# Changing a nanobody against a Novosphingobium cupin domain-containing protein

The target is a cupin domain-containing protein from Novosphingobium.

Target sequence: MVENSSLSIRDIIETFAMERHPVSGWYCLHYSDSETMGRAKLSAIYYLLAGDEPMAPHKSDAVEVWSHFMGAPAEFVITNGSRMQLTSTLGPELAAGQRPQMAIPAYLWQSCRSLGAWSLLGCTASPGFTPRAAFIMDAED

Starting nanobody, numbered sequentially along the chain: QVQLVESGGGLVQAGGSLRLSCAASGSIGIVRVVGWYRQAPGKQRELVAAILGLIERFYADSVKGRFTLSRDNAKNTVYLQMNSLKPEDTAVYYCNVFDGRDYWGQGTQVTVSS

In silico complex, binder last:
């Protein structure tokens, strides 16, 4: 378990000037391969997930490569309806079965929770991220 | 339209091996999710193994260590190597590709005699 008593969520948000993500948590867009008239070919964000606020199920029309950078590991649940459910832990402890990077294909539902106080992740998406591209499965709840 | 054709099924004695193939008859491009499902008589179709993107593999607990899923992108083909087969592996095995829509093969019968 990664100790985080000396680095707070507030410190991270301030360091990256993060904004509130539409689904949950905070993000900072730090790269976008923008086109004059169209969606970027690729984008990358830093993403901060708090332990008491999981990432609700959502899907995207982009492939996403998620990376673990700091803090607690993050557990992803990836589904294609009720027929397929895959669980994977994004984190640095290889002997425990964690992997620091994972690709999630387009159109799969994904949810995620931090396994500690917080997790700092990266997400690279192709085509590029826009805030309106995320679809929340159960936003009313 | 993508068509999937499974092959390699058949009758085998318990403890034996089979290798299933799933060939795509159209351009899949970069395949998003590819997997094998199976359906035994009177049961619902269940996931056996899947590849997420290019490298992440998932196996159902009941087949872990016995089945190996592999992929040959140059041949547009996915394989399921099934070793140490048991009678409870008897089912129709279906290839699935998902890229926002589901594409299913017609299935290939695997029968494991005791």
């Amino acid at each position: 378990m990664v100790e985080n008593s000396s680095l707070s969520i507030r410190d991270i948000i301030e360091t990256f000037a993060m904004e509130r993500h539409p689904v949950s948590g905070w993000y900072c867009l730090h790269y976008s391969d923008s086109e004059t008239m169209g969606r970027a070919k690729l984008s990358a964000i830093y993403y901060l997930l708090a332990g008491d606020e999981p990432m609700a199920p959502h899907k995207s029309d982009a492939v996403e490569v998620w990376s673990h950078f700091m803090g607690a590991p993050a557990e992803f649940v990836i589904t294609n309806g009720s027929r397929m459910q895959l669980t994977s832990t994004l984190g640095p402890e290889l002997a425990a079965g964690q992997r620091p990077q994972m690709a999630i294909p387009a159109y799969l539902w994904q949810s995620c929770r931090s396994l500690g106080a917080w997790s700092l992740l990266g997400c690279t998406a192709s085509p590029g991220f826009t805030p309106r591209a995320a679809f929340i499965m159960d936003a009313e709840d | 339209q993508v068509q999937l054709v499974e092959s390699g099924g058949g009758l085998v004695q318990a403890g034996g091996s089979l290798r299933l193939s799933c060939a795509a008859s159209g351009s899949i491009g970069i395949v998003r999710v590819v997997g094998w499902y199976r359906q035994a008589p009177g049961k619902q179709r269940e996931l056996v193994a899947a590849i997420l993107g290019l490298i992440e593999r998932f196996y159902a607990d009941s087949v872990k260590g016995r089945f190996t899923l592999s992929r040959d992108n140059a041949k547009n083909t996915v394989y399921l190597q099934m070793n140490s087969l048991k009678p409870e592996d008897t089912a129709v095995y279906y290839c699935n590709v998902f890229d926002g829509r589901d594409y299913w093969g017609q299935g290939t019968q695997v029968t494991v005699s005791s």

All structures and binding outcomes here are computer predictions, and none has been measured in the laboratory.

## Mutant 1: D99W

Within the binder, the D99W change decreases predicted affinity for the target. In the starting design, our first incumbent (the best design so far), D99 of CDR3 only grazes target Y107. With tryptophan there, the nanobody has no reliably modelled pose, perhaps because the large ring disturbs the loop. The change is dropped.

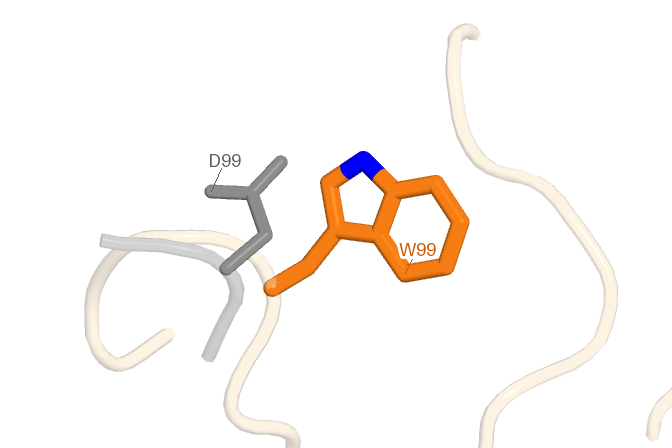
D99W is shown with no target residue near enough to draw; in the close-ups, old side chains are gray, new ones orange and target residues blue. Only one of the repeated predictions is pictured each time, with dashes for its possible hydrogen bonds; the text follows the consensus of the predictions, so the two can differ.

## Mutant 2: G53V and F58E

Once G53V and F58E are in the sequence, affinity is expected to be much lower. In the incumbent's CDR2, G53 brushes target P105 and F58 rests against target L86. The mutant cannot be placed on the target with confidence. Valine could crowd the proline, and charged glutamate is a poor partner for leucine, but the two effects cannot be separated. Neither change is kept.

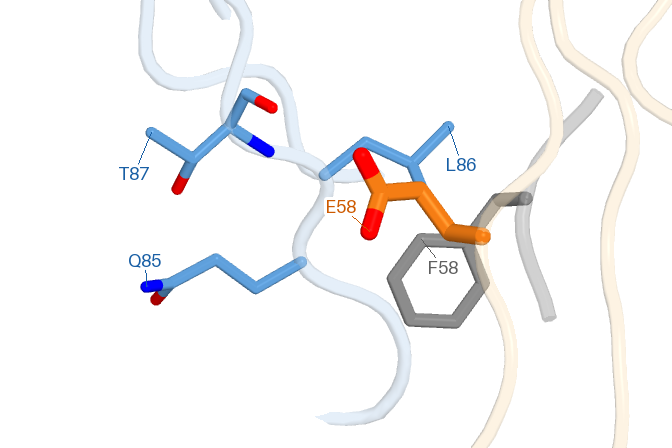
F58E is shown with target Q85, L86 and T87.

## Mutant 3: G53Y

Following G53Y, modelled binding to the target is reduced. Glycine's light touch on target P105 gives way to an uncertain pose. This CDR2 position may have little room for a side chain, or the loop may need glycine's backbone freedom. G53 stays.

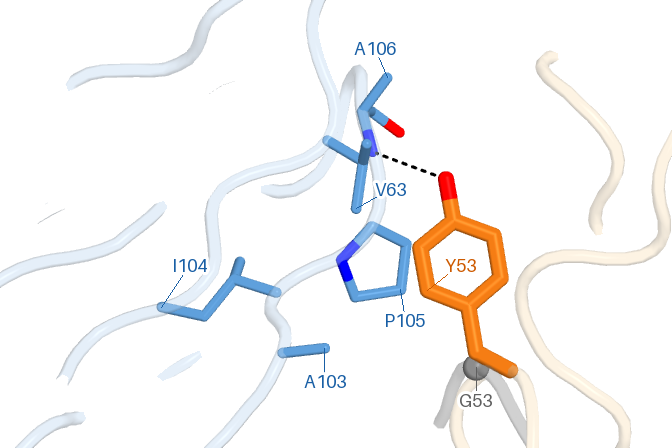
G53Y is shown with target V63 and A103 through A106.

## Mutant 4: L52K

With L52K, the predicted affinity of the binder for the target falls sharply. L52 of CDR2 nestles among target I78, L86 and P105, all nonpolar, while the lysine mutant finds no convincing pose. Burying a charge in such a patch probably costs the lysine its water and offers no partner in return. The incumbent keeps its leucine.

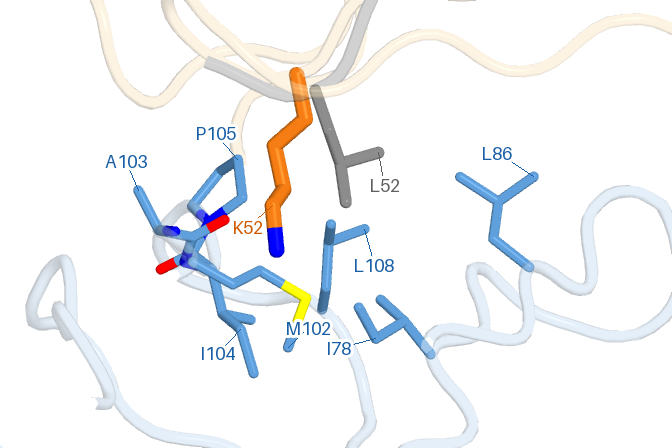
L52K, laid onto the incumbent's pose, is shown with target I78, L86, M102 through P105 and L108.

## Mutant 5: F58L

The F58L change does not appreciably alter the binder's predicted affinity. Phenylalanine at this CDR2 position lies against target L86, whereas leucine leans on target M84. Meanwhile, binder V33 loses target M84 and binder W104 loses target R83. One hydrophobic contact appears to stand in for another, and with no clear gain the incumbent remains.

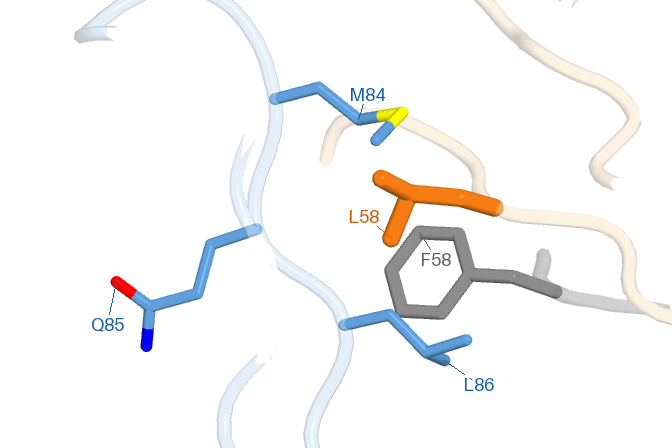
F58L is shown with target M84, Q85 and L86.

## Mutant 6: V33Y

Once V33Y is in the sequence, computed affinity is far lower. V33 of CDR1 fits against target M84, P105 and L108, but with tyrosine the pose becomes unreliable. A space that suits a compact valine is probably too tight for an aromatic ring with a polar tip. The change is discarded.

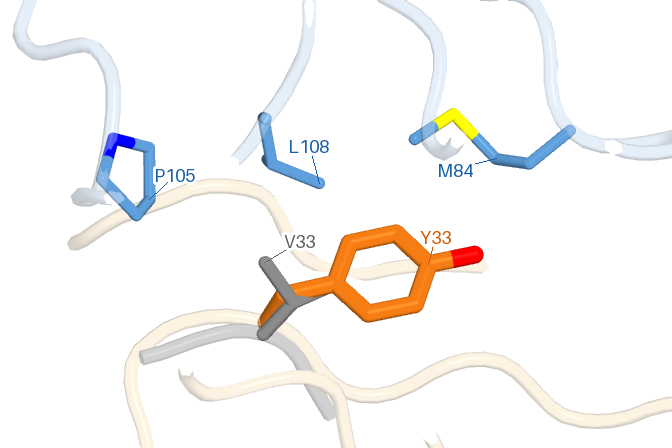
V33Y is shown with target M84, P105 and L108.

## Mutant 7: G100F

Following G100F, predicted binding is weaker. G100 of CDR3 only skims target Y107. Although phenylalanine could in principle stack on that tyrosine, no dependable pose emerges, suggesting that a rigid hydrophobic ring is hard to accommodate here. The starting design is still the incumbent.

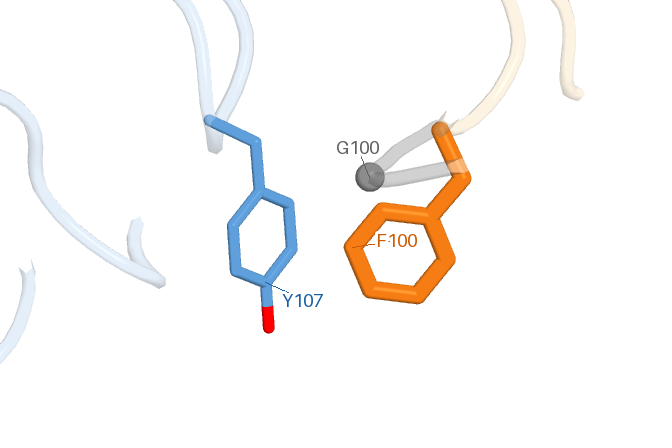
G100F is shown beside target Y107.

## Mutant 8: D99L

With D99L, modelled affinity stays about where it was. Aspartate's faint contact with target Y107 goes, and leucine makes no lasting contact of its own. Elsewhere, binder A50 meets target L86 and binder D102 forms a hydrogen bond to target N80, while binder W104 leaves target R83. CDR3 position 99 thus seems not to need its charge, though it tolerates leucine better than tryptophan. The change is not adopted.

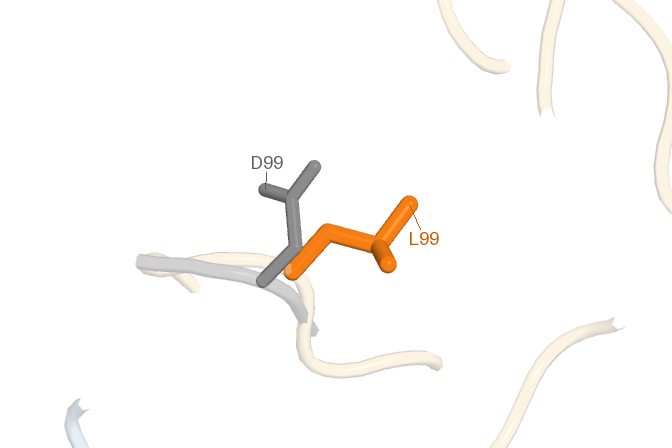
D99L is shown with no target residue close enough to draw.

## Mutant 9: R57T and G100E

Together, the R57T and G100E changes increase the binder's predicted affinity for the target. CDR2 position 57 has no stable target contact as either arginine or threonine. In CDR3, E100 now lies against target Y107, which glycine only skimmed. Binder D102 also gains a hydrogen bond to target N80, while binder L47 loses target M84.

Unlike phenylalanine, glutamate may be able to lay a flexible stem along the tyrosine while keeping its charged end in water. That is a plausible source of the gain, but R57T could contribute too. Both changes are carried forward in the new incumbent.

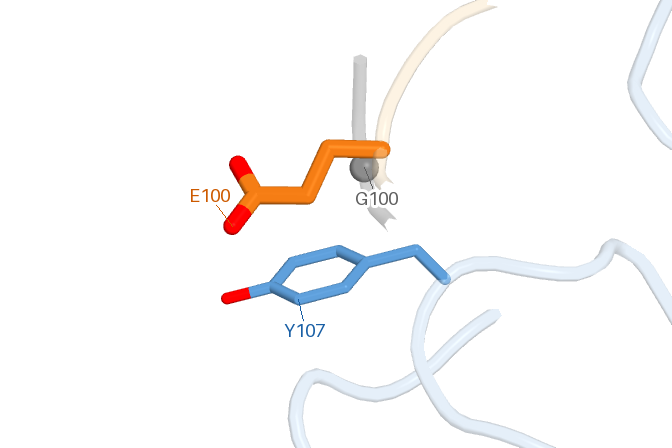
G100E is shown beside target Y107.

## Mutant 10: V33I

Once V33I is in the sequence, affinity is predicted to be lower than the incumbent's. Isoleucine keeps valine's contacts with target M84 and L108 but trades target P105 for L86, and binder Y37 picks up target M84. Read alongside V33Y, this suggests a snug CDR1 site where even one extra carbon shifts the fit. V33 is retained.

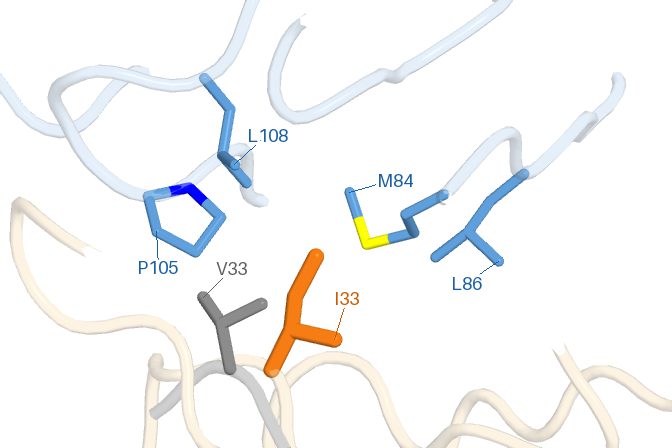
V33I is shown with target M84, L86, P105 and L108.

## Mutant 11: F98R

Following F98R, computed binding is greatly reduced. F98 of CDR3 sits against target N80, Y107 and L108, and the arginine mutant has no trustworthy pose. The flat, nonpolar ring probably fills this site in a way that a flexible, charged chain cannot. The incumbent stands.

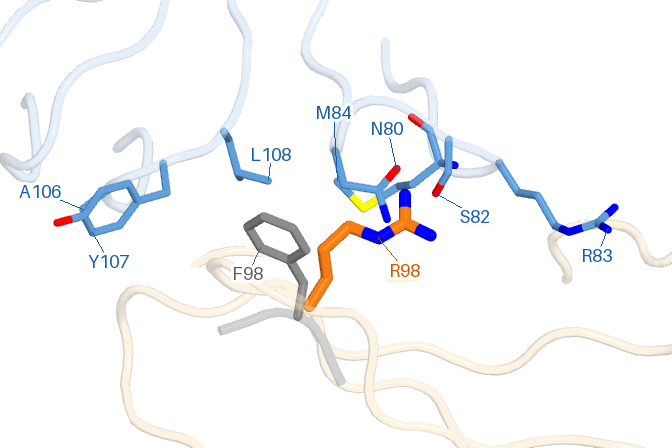
F98R, laid onto the incumbent's pose, is shown with target N80, S82 through M84 and A106 through L108.

## Mutant 12: F58L and F98G

With F58L and F98G, predicted affinity falls steeply. The mutant gives up the CDR2 ring that covers target L86 and the CDR3 ring that meets target N80, Y107 and L108, and its position on the target is unresolved. Glycine would leave a sizeable gap, which makes F98G a natural suspect. However, F58L has not been tried alone in this incumbent and may share the blame. Both are dropped.

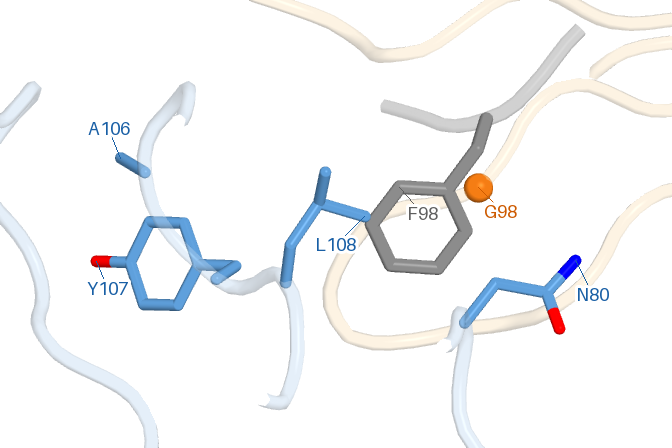
F98G is shown with target N80, A106, Y107 and L108.

## Mutant 13: G29S and E100G

The G29S and E100G changes together decrease the binder's modelled affinity. CDR1 position 29 has no persistent target contact before or after. Restoring glycine at CDR3 position 100 leaves only glancing contact with target A106 and Y107. Binder D102 loses its hydrogen bond to target N80, and binder L47 returns to target M84.

These contacts reverse those of mutant 9 even though T57 remains, which supports a role for E100 without proving it, since G29S is also present. The incumbent keeps G29 and E100.

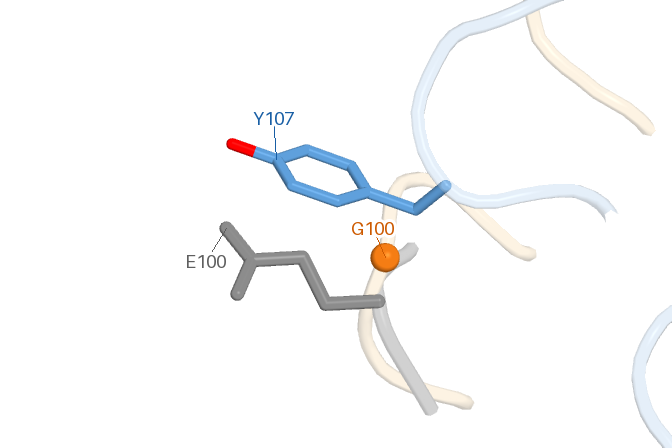
E100G is shown beside target Y107.

## Mutant 14: E56Q

Once E56Q is in the sequence, affinity is expected to be higher. In the incumbent, E56 of CDR2 makes only marginal contact with target Q101. Glutamine settles against target M102 and A103 and forms a hydrogen bond to the A103 backbone, while binder L52 gains contact with target L86.

The two side chains have nearly the same shape, but glutamine is neutral and can donate hydrogen bonds as well as accept them. That probably makes it easier to tuck against this largely nonpolar strand. The mutant becomes the incumbent.

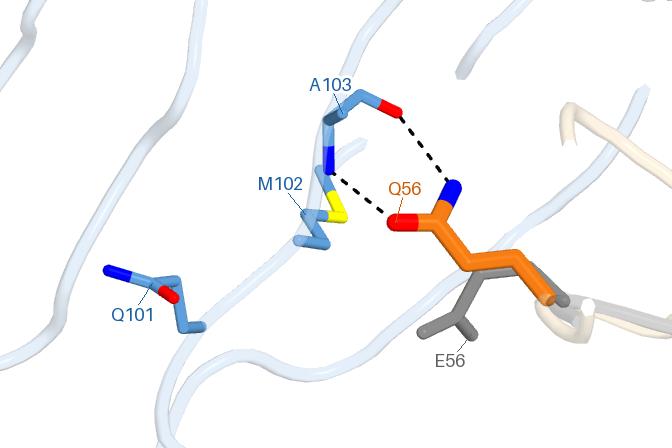
E56Q is shown with target Q101, M102 and A103.

## Mutant 15: V34D

Following V34D, predicted binding to the target is enhanced. Neither valine nor aspartate at this CDR1 position holds a contact with the target, but the surroundings rearrange. Binder V31 gains target V63 and P105, binder L52 exchanges target L86 and L108 for M102, and binder V33 loses target L108.

The effect seems indirect, perhaps a repositioning of CDR1, and the contacts do not explain why aspartate helps. This position usually faces a nanobody's core, so a charge here could carry a cost in folding. V34D joins the incumbent.

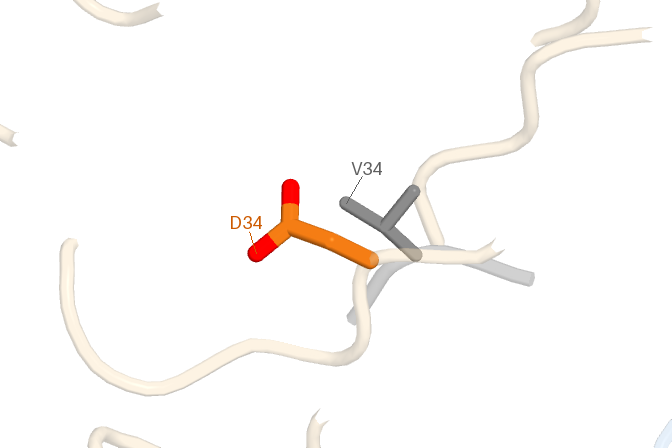
V34D is shown with no target residue within drawing range.

## Mutant 16: F58L

With F58L, the computed affinity of the current incumbent falls sharply. F58 now spans target L86 and S88, and leucine reaches only L86. The losses spread beyond CDR2 position 58: binder Y37 leaves target R83, binder L52 leaves target M102, and binder F98 leaves target M84.

The same change was roughly neutral in the starting design. The interface seems to have come to rely on the ring, showing why a substitution needs retesting once other positions have changed. F58 stays.

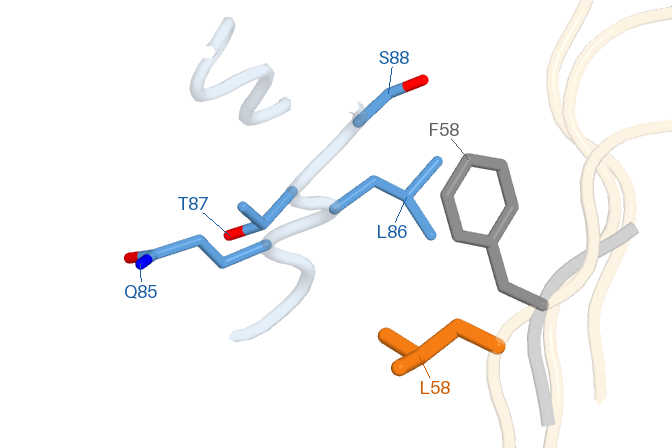
F58L is shown with target Q85, L86, T87 and S88.

## Mutant 17: F98I

Within the binder, the F98I change decreases predicted affinity. Isoleucine preserves this CDR3 position's contacts with target N80 and M84 but loses Y107 and L108. Binder Q56 also loses target M102 and binder D102 its hydrogen bond to target N80, although binder V33 gains target L86. Together with F98R, this suggests that the site needs the ring's reach and shape as well as its hydrophobicity. The change is not kept.

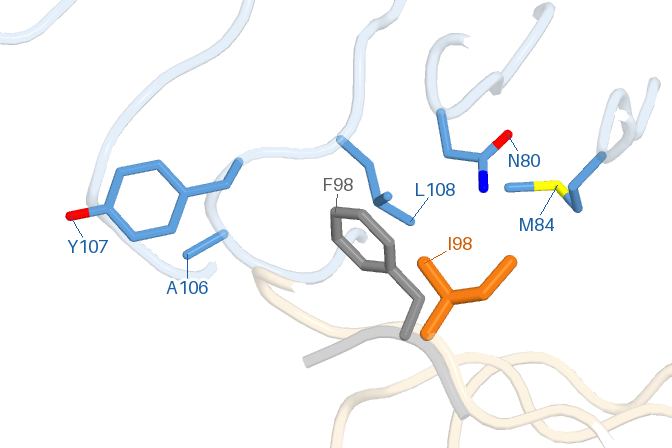
F98I is shown with target N80, M84, A106, Y107 and L108.

## The final design

The best design overall is mutant 15, which carries V34D, E56Q, R57T and G100E. It is predicted to bind far better than the starting nanobody, although confidence in its modelled interface is only moderate.

Final sequence: QVQLVESGGGLVQAGGSLRLSCAASGSIGIVRVDGWYRQAPGKQRELVAAILGLIQTFYADSVKGRFTLSRDNAKNTVYLQMNSLKPEDTAVYYCNVFDERDYWGQGTQVTVSS

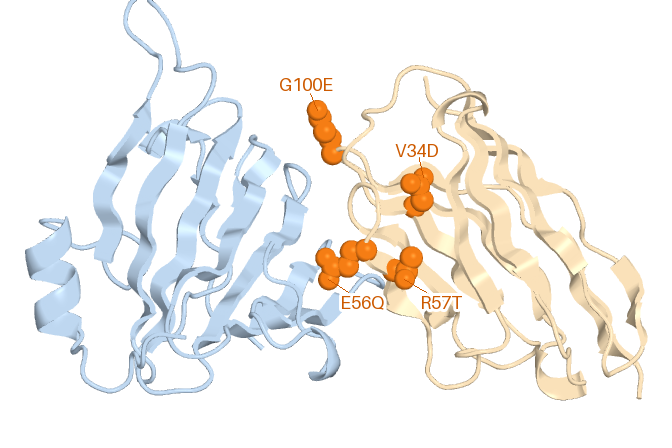
The final complex is shown with the target in pale blue, the binder in pale orange and the side chains that differ from the start as orange spheres.

## What this target wants from a binder

The predictions favor a closely fitted hydrophobic center. They call for phenylalanine at binder position 98, against target N80, M84, Y107 and L108, and at position 58, across target L86 and S88. Smaller aliphatic side chains complete it: binder V33 on target M84 and P105, and binder L52 on target M102 and P105. Binder V31 on target V63 and P105, A50 on target L86, and framework Y37 and R45 on target R83 add support, though these positions were not varied.

Around that center, the predictions favor polar side chains. Neutral glutamine suits binder position 56, where in the final model it touches target M102 and forms a hydrogen bond to target S88 instead of the A103 backbone. Binder E100 lies on target Y107, accompanied by a hydrogen bond from binder D102 to target N80. Binder D34 appears to help indirectly, and the separate contribution of T57 is unknown.

The predictions disfavor positive charge at binder positions 52 and 98, anything larger than valine at 33, and bulky rings at 53, 99 and 100. In the final design, they also argue against replacing either F58 or F98 with a smaller aliphatic side chain.